The site on this host attachment protein from an unclassified Roseivivax posed a mixed chemical problem. Acidic and basic side chains lay among alanines, leucines and aromatic rings on its helices, with proline-bearing loops alongside, so a binder had to cover nonpolar surface without stranding charges.

Target sequence: MPVTFQIIRERGLVYVSCKGHVTMTESQKAFRAYLAHPDFREGQAHLIDTADALSYGEDVGSSAQFELQARLAEAMPKGPEDLVLAYYAPTQIGQKMARAALQAWQGIPFARVLVGETEAQILDMLGFPERRFADLTDLPERADARDTR

Starting antibody Fv: VH: EVQLQESGPSLVKPSQTLSLTCSVTGDPEDVYSWSWIRKFPGNKLEYMGYILNRRHTIYHPSLKSRISITRDTSKNQYYLQLNSVTTEDTATYYCASDDGEVWGAGTTVTVSS VL: DIVLTQSPATLSVTPGDSVSLSCRASQSVYIFLHWYQQKSHESPRLLIKYASIRASGIPSRFSGSGSGTDFTLSINSVETEDFGMYFCQQRGRGPYTFGGGTKLEIK

Modelled complex:
């Protein structure tokens, strides 16, 4: 699956993995599975790992990324509050994805877009002492098939 | 594609409970959340609330004490219950996807003695 | 609650005219403002999402603009099938609210 996620409840965190050719269809599928997940909670920060992405958004215009994230914000019980989008973006494709988010969310005060080029950098910005994603509590190296549905 | 159809009584007496069903056909796995909206006489729309992830519900504060939105996944159905109705609850009731892309046909409910 | 004030309440036009419908929010809703059309005896239909993005299948004669508190729906060259009610809805602050509507009618 090009887009998968894992919820780390004790951290208030969703780890999102983007691999290969990331399309809007695959992103929407992951988003729907997240909102239906029993561990979904309001205010979970999204750590978006773009290291293995080869392409992004080629099938839709630049607004598609914003619409998906805006649906996430609208799904919160009180409306959009404390939306955190943390991009791990070590590659040119990852940087393109992160810049699109920075531009789309510019001037919206409840949204924080964070961009880091190393795992330690983005984890520090999120307020975690760990230096690698593998050091987060019980983070599996692959998403469970049940979690990607 | 997903299709929505409301069903339930067209006439309810004051102080009773209004119960409506939203039946979903098509590919329900594409729908992540459901809303109930009503349109009063005079074209005033009110967002009543929605259900997300089977149990996460948000209601309009004015309805919170008497509204319940629930889901039966085995039947692909979503339900609205509105307790202690008055004539001011007379409206056309719609179910919709949360993003507003799909709406049911609506069902008109009159609250009258 | 966020109050959305739509103006005018009624707009009488001839097919081919271009029109603008206003929606004003009592507080900023940023860009979380959506537009719906409801024709007689039909369900509401989403036209514009997030202030300016046309929903799927919506003709290009419909466009939206604005942010914060002031929003506009524009219809270039009104067609006979466009007559009906137009509602704005905000989802920027809970609870979600609708405007009172603008009736677009034939002159």
């Amino acid at each position: 699956m090009p887009v998968t996620f894992q919820i780390i409840r004790e951290r208030g965190l969703v780890y999102v993995s983007c691999k290969g050719h990331v399309t809007m269809t695959e992103s929407q599928k992951a988003f729907r599975a997240y909102l239906a997940h029993p561990d979904f909670r309001e205010g979970q920060a999204h750590l978006i790992d773009t290291a293995d992405a080869l392409s992004y958004g080629e099938d839709v215009g630049s607004s598609a990324q914003f619409e998906l994230q805006a649906r996430l914000a609208e799904a919160m019980p009180k409306g959009p509050e404390d939306l955190v989008l943390a991009y791990y973006a070590p590659t040119q494709i990852g940087q393109k994805m992160a810049r699109a988010a920075l531009q789309a969310w510019q001037g919206i005060p409840f949204a924080r877009v964070l961009v880091g080029e190393t795992e330690a950098q983005i984890l520090d910005m999120l307020g975690f002492p760990e230096r690698r994603f593998a050091d987060l509590t019980d983070l599996p190296e692959r998403a469970d098939a049940r979690d990607t549905r | 594609e997903v299709q929505l159809q409301e069903s339930g009584p067209s006439l309810v007496k004051p102080s009773q409970t209004l119960s409506l069903t939203c039946s979903v056909t098509g590919d329900p796995e594409d729908v992540y959340s459901w809303s109930w909206i009503r349109k009063f006489p005079g074209n005033k729309l009110e967002y009543m609330g929605y259900i997300l992830n089977r149990r996460h519900t948000i209601y309009h504060p004015s309805l919170k004490s008497r509204i319940s939105i629930t889901r039966d996944t085995s039947k692909n159905q979503y339900y609205l219950q509105l307790n202690s109705v008055t004539t001011e609850d007379t409206a056309t009731y719609y179910c919709a996807s949360d993003d507003g892309e799909v709406w049911g046909a609506g069902t008109t409910v009159t609250v009258s003695s | 609650d966020i109050v959305l004030t739509q103006s005018p309440a009624t707009l009488s036009v001839t097919p081919g005219d271009s029109v603008s419908l206003s929606c004003r929010a009592s507080q900023s809703v940023y860009i979380f403002l959506h537009w719906y059309q409801q024709k007689s005896h039909e369900s509401p239909r989403l036209l514009i999402k997030y202030a300016s993005i046309r929903a799927s299948g919506i003709p290009s004669r419909f466009s939206g603009s604005g942010s914060g508190t002031d929003f506009t729906l524009s219809i270039n060259s009104v067609e006979t099938e466009d007559f009906g009610m137009y509602f704005c809805q905000q989802r920027g602050r809970g609870p979600y609210t609708f405007g009172g509507g603008t009736k677009l009618e034939i002159k």

Binder residues are marked HC (heavy chain) or LC (light chain), unmarked residues are the target's, and numbering is sequential along each chain. All structures and binding outcomes here were predicted by computation, and none came from an assay.

## Candidate 1

With HC N53I, LC I31K and LC Y96R, predicted affinity increased, making this the running best. HC I53 kept the A36 contact and also reached R32. LC K31 stayed against F66 but traded I108 for a hydrogen bond to the A104 backbone, while LC R96 preserved the tyrosine's bond to the E74 backbone. The added packing and new bond may both have helped, though neither was isolated.

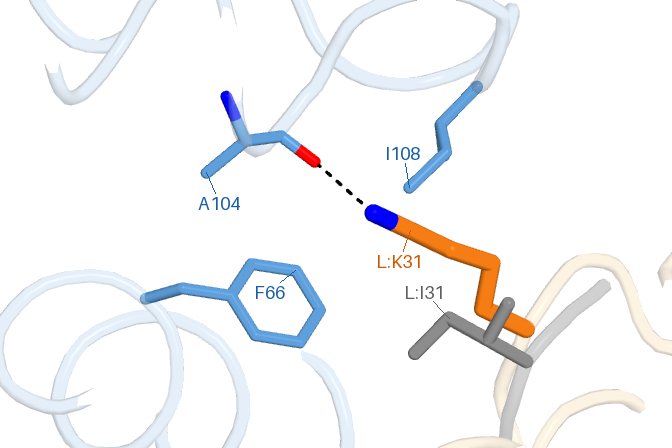
LC I31K near F66, A104 and I108, with the old side chain gray, the new one orange and target residues blue. In every panel, a dashed line is a polar contact in that particular model; the text goes by what most predictions agree on, which may be fewer bonds.

## Candidate 2

HC R54L, HC I58W and LC R91N came out far behind in the prediction. The leucine still met A36, but the tryptophan lost the isoleucine's hold on A75 and P77. LC N91 gave up a salt bridge to E74, and HC D99 now lay near that acid, suggesting uncompensated negative charge.

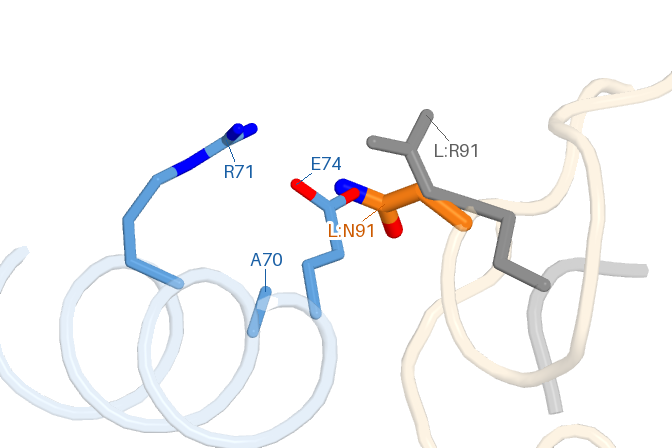
LC R91N beside A70, R71 and E74.

## Candidate 3

LC Y30V, LC K31M and LC G94W sharply decreased predicted affinity. Valine reached F110 but not P109, and methionine regained I108 at the cost of the A104 hydrogen bond. LC W94 leaned on P77, losing the glycine's backbone bond to K78. The new nonpolar contacts apparently could not repay these losses.

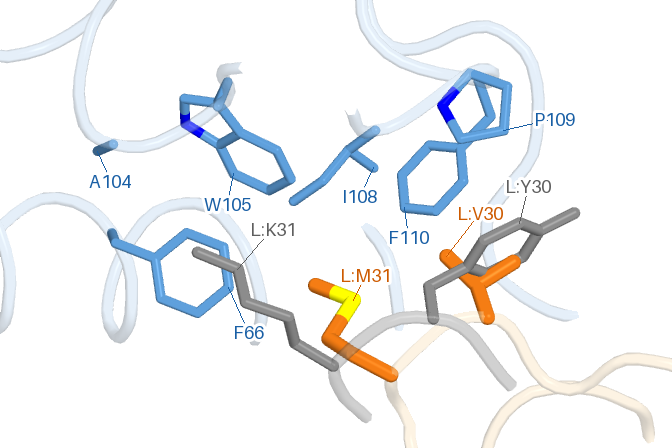
LC K31M and LC Y30V among F66, A104, I108, P109 and F110.

## Candidate 4

The prediction put HC D30N, LC F32I and LC R96Q far behind. No reliable complex emerged, leaving no new contacts to read. Previously, LC F32 had covered A70, E74, W105 and F110, LC R96 had bonded to the E74 backbone, and HC D30 had only grazed the target, so the LC replacements seemed the likelier causes.

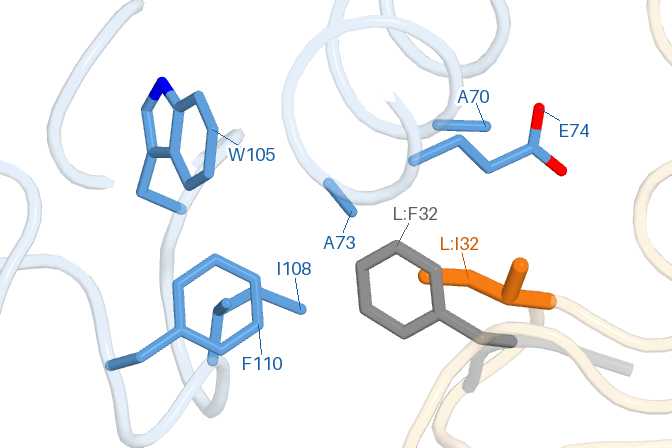
LC F32I with A70, E74, W105 and F110.

## Candidate 5

HC R54S alone increased predicted affinity and was carried forward. The arginine had rested on A36, whereas serine merely brushed L35. Elsewhere, HC D30 gained a backbone hydrogen bond to R71, and LC R91 no longer crowded that like charge. Shedding a bulky cation may have let the binder settle better.

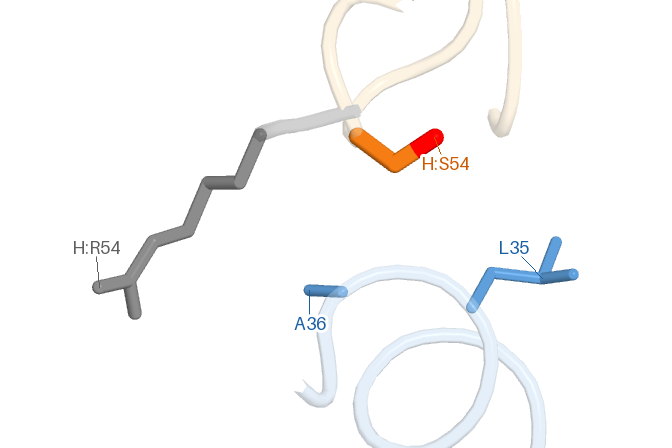
HC R54S next to L35 and A36.

## Candidate 6

With LC K49R, predicted affinity decreased. Lysine and arginine both formed a salt bridge from this framework position to E67, so the contacts did not explain the difference.

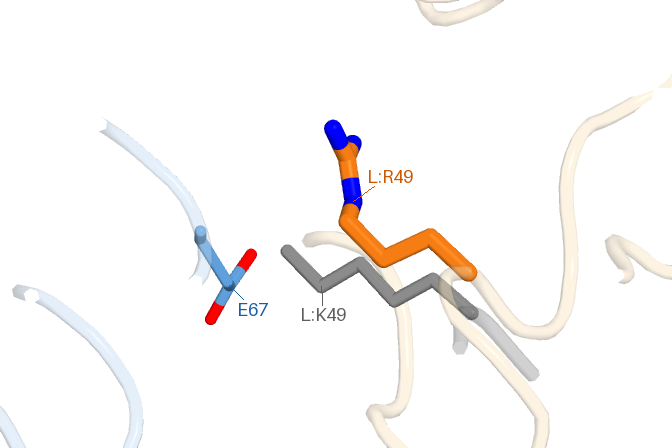
LC K49R opposite E67.

## Candidate 7

HC P28N, HC I58T and LC F32K fell behind the running best in the prediction. The HC replacements lost a backbone bond to R32 and contact with P77, respectively. LC K32 found the backbones of A104 and Q106 but abandoned the ring's contacts with F66, A70, W105, I108 and F110, probably a poor exchange on so hydrophobic a patch.

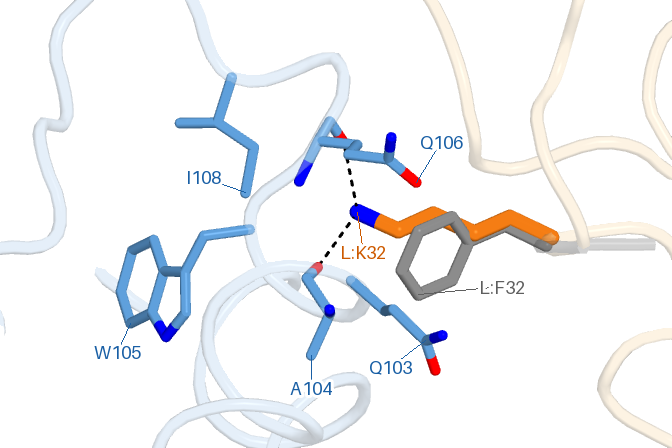
LC F32K near A104, W105, Q106 and I108, with the old binder laid onto the new pose.

## Candidate 8

Combining HC S54A, LC Y50H and LC I53M brought a large decrease in predicted affinity, and the binder could not be placed with confidence. HC S54 had been marginal to the interface, while LC I53 had lain against S63 and E67. LC Y50 had spanned F66, E67 and A70 and hydrogen-bonded to E74, a double role that the shorter histidine might not fill.

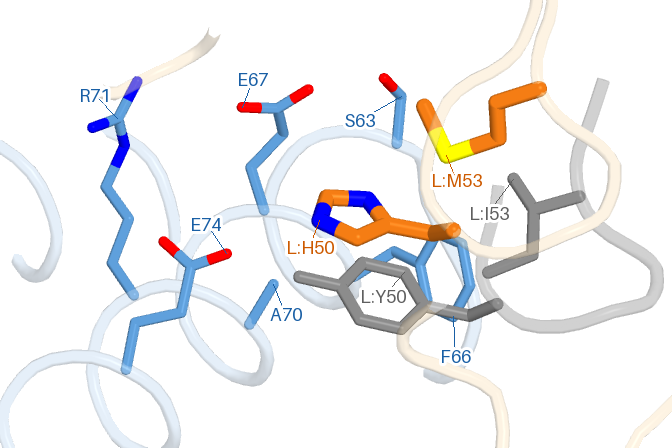
LC Y50H and LC I53M along S63, F66, E67, A70 and E74.

## Candidate 9

HC E29W, LC K31R and LC I53S left predicted affinity essentially unchanged and were not kept. Tryptophan covered T25, Q28 and K29, where glutamate had made little contact. LC R31 retained F66 but lost I108 and the A104 bond, and LC S53 swapped packing for a hydrogen bond to E67. Gains and losses may have cancelled.

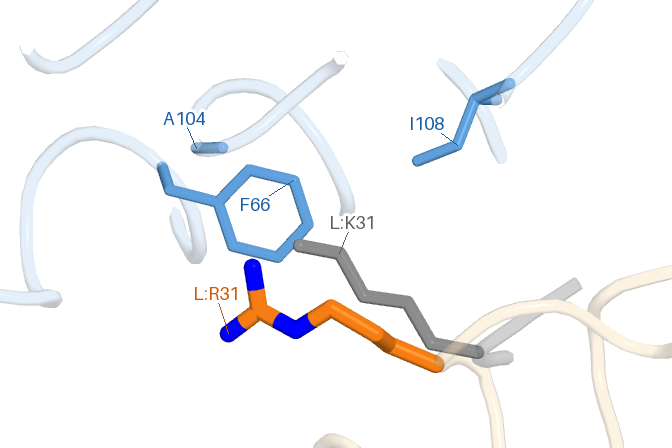
LC K31R beside F66, A104 and I108.

## Candidate 10

HC Y32F, HC R55G and HC I58R came out ahead in the prediction and became the running best. HC F32 kept F31, R32, L35 and R71, though not L68. HC R58 met P77 as isoleucine had, and HC position 55 remained without a lasting contact. HC Y50 gained packing and a hydrogen bond at A75, while HC D99 lost its salt bridge to R71. Dropping the hydroxyl may have suited the nonpolar neighbours, but the contacts singled out no cause.

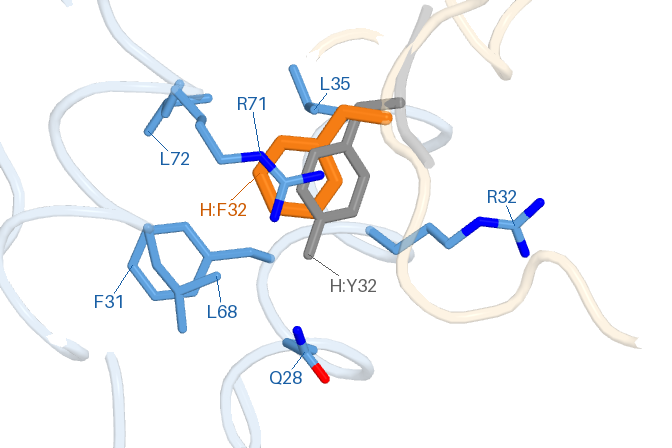
HC Y32F among F31, R32, L35, L68 and R71.

## Candidate 11

After HC I53N, LC I53S and LC G92L, predicted affinity dropped. Leucine added packing against P80 and F110, and serine again bonded to E67. Asparagine, however, only skimmed R32 and A36, where isoleucine had covered both along with L35. That loss, and the lost backbone bonds from HC P28 and HC D30, plausibly outweighed the gains.

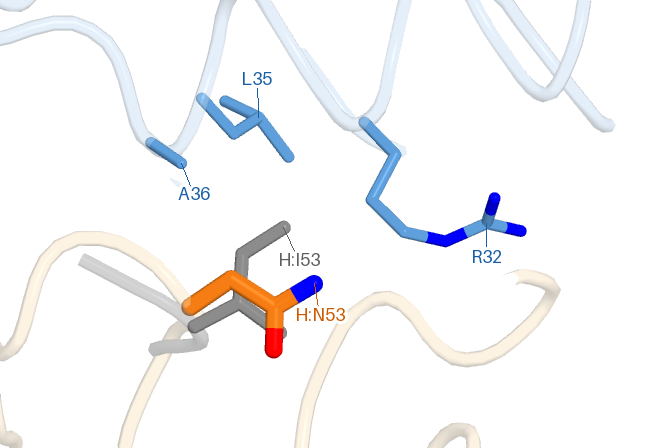
HC I53N facing R32, L35 and A36.

## Candidate 12

HC I53T, HC R58S and LC I53V trailed far behind in the prediction. Threonine retained only A36, serine let go of P77, and valine scarcely reached S63 and E67. Shortening these side chains together seemed to loosen separate parts of the interface at once.

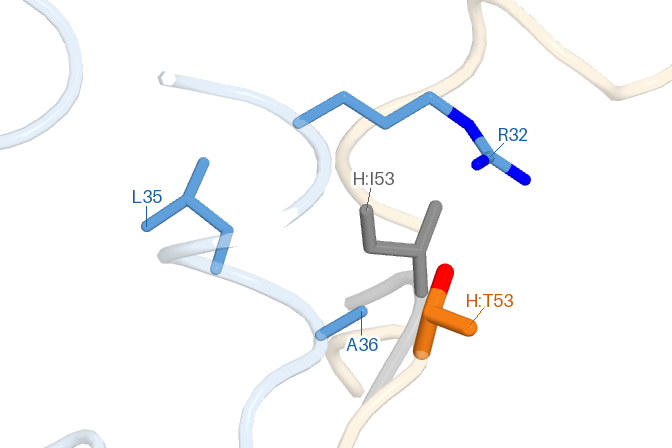
HC I53T beside R32, L35 and A36.

## Candidate 13

With HC I53L, LC K31G and LC R96F, predicted affinity fell steeply. Leucine kept the isoleucine's partners, which pointed suspicion toward the LC. There, glycine lost F66, I108 and the A104 bond, while phenylalanine lay against E74 with no side-chain donor for its backbone.

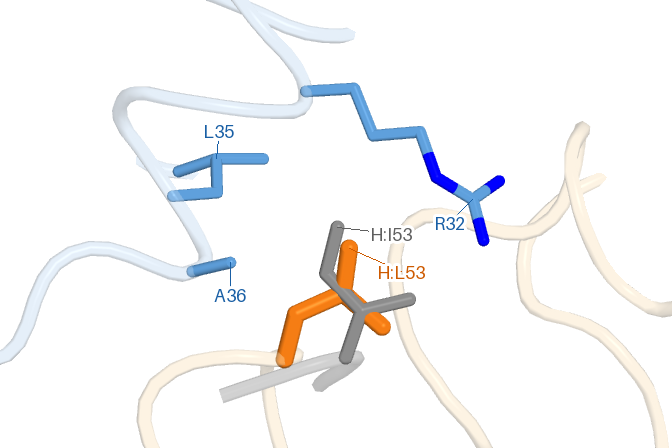
HC I53L against R32, L35 and A36.

## Candidate 14

HC I53V, HC R58K and LC Y30F came out about level in the prediction, so the running best stood. Valine still covered R32, L35 and A36, lysine met P77, and phenylalanine lay on P109 and F110. The tyrosine's hydroxyl appeared dispensable in this combination.

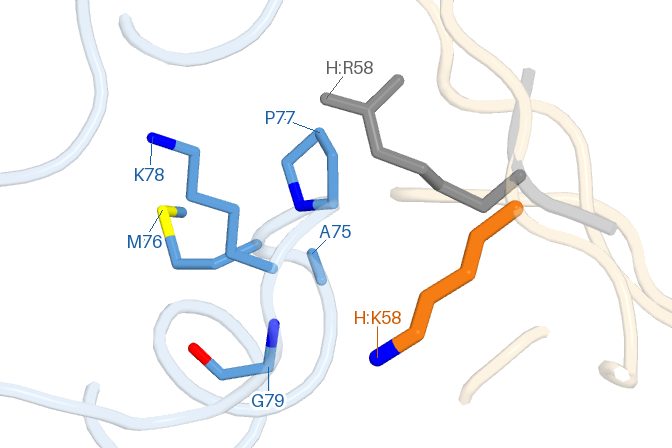
HC R58K near A75, P77 and K78.

## The design and its target

Candidate 10 was the best overall, far ahead of the start in the prediction and with a confidently modelled interface. It carried HC Y32F, HC N53I, HC R54S, HC R55G, HC I58R, LC I31K and LC Y96R.

Final sequence: VH: EVQLQESGPSLVKPSQTLSLTCSVTGDPEDVFSWSWIRKFPGNKLEYMGYILISGHTRYHPSLKSRISITRDTSKNQYYLQLNSVTTEDTATYYCASDDGEVWGAGTTVTVSS VL: DIVLTQSPATLSVTPGDSVSLSCRASQSVYKFLHWYQQKSHESPRLLIKYASIRASGIPSRFSGSGSGTDFTLSINSVETEDFGMYFCQQRGRGPRTFGGGTKLEIK

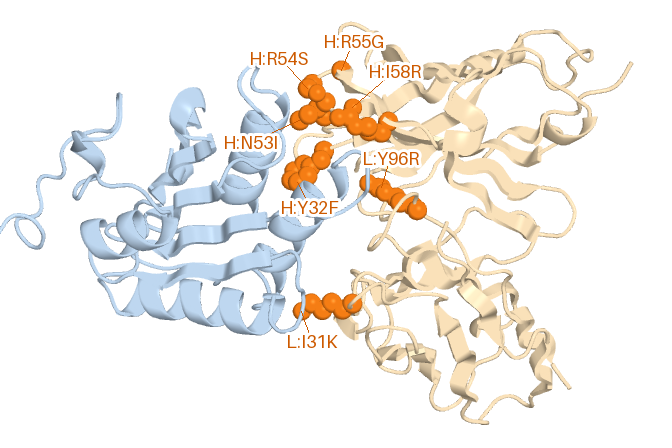
The final complex, with the target pale blue, the binder pale orange and side chains changed from the start as orange spheres.

The predictions favored aromatic rings over the nonpolar patches: HC F32 on F31 and L35, LC F32 on W105, I108 and F110, and tyrosine or phenylalanine at LC 30 on P109. They also favored an aliphatic residue at HC 53, serine over arginine at HC 54, and a side chain at HC 58 that reached P77.

Around these, the preferred designs paired E67 with LC K49, R71 with HC D98, and E74 with LC R91 and LC Y50, while LC K31 and LC R96 donated hydrogen bonds to the target's backbone. Although most replacements were judged only in groups, the predictions argued against removing those donors or the LC rings, putting small polar residues at HC 53 or HC 58, or using arginine at LC 49.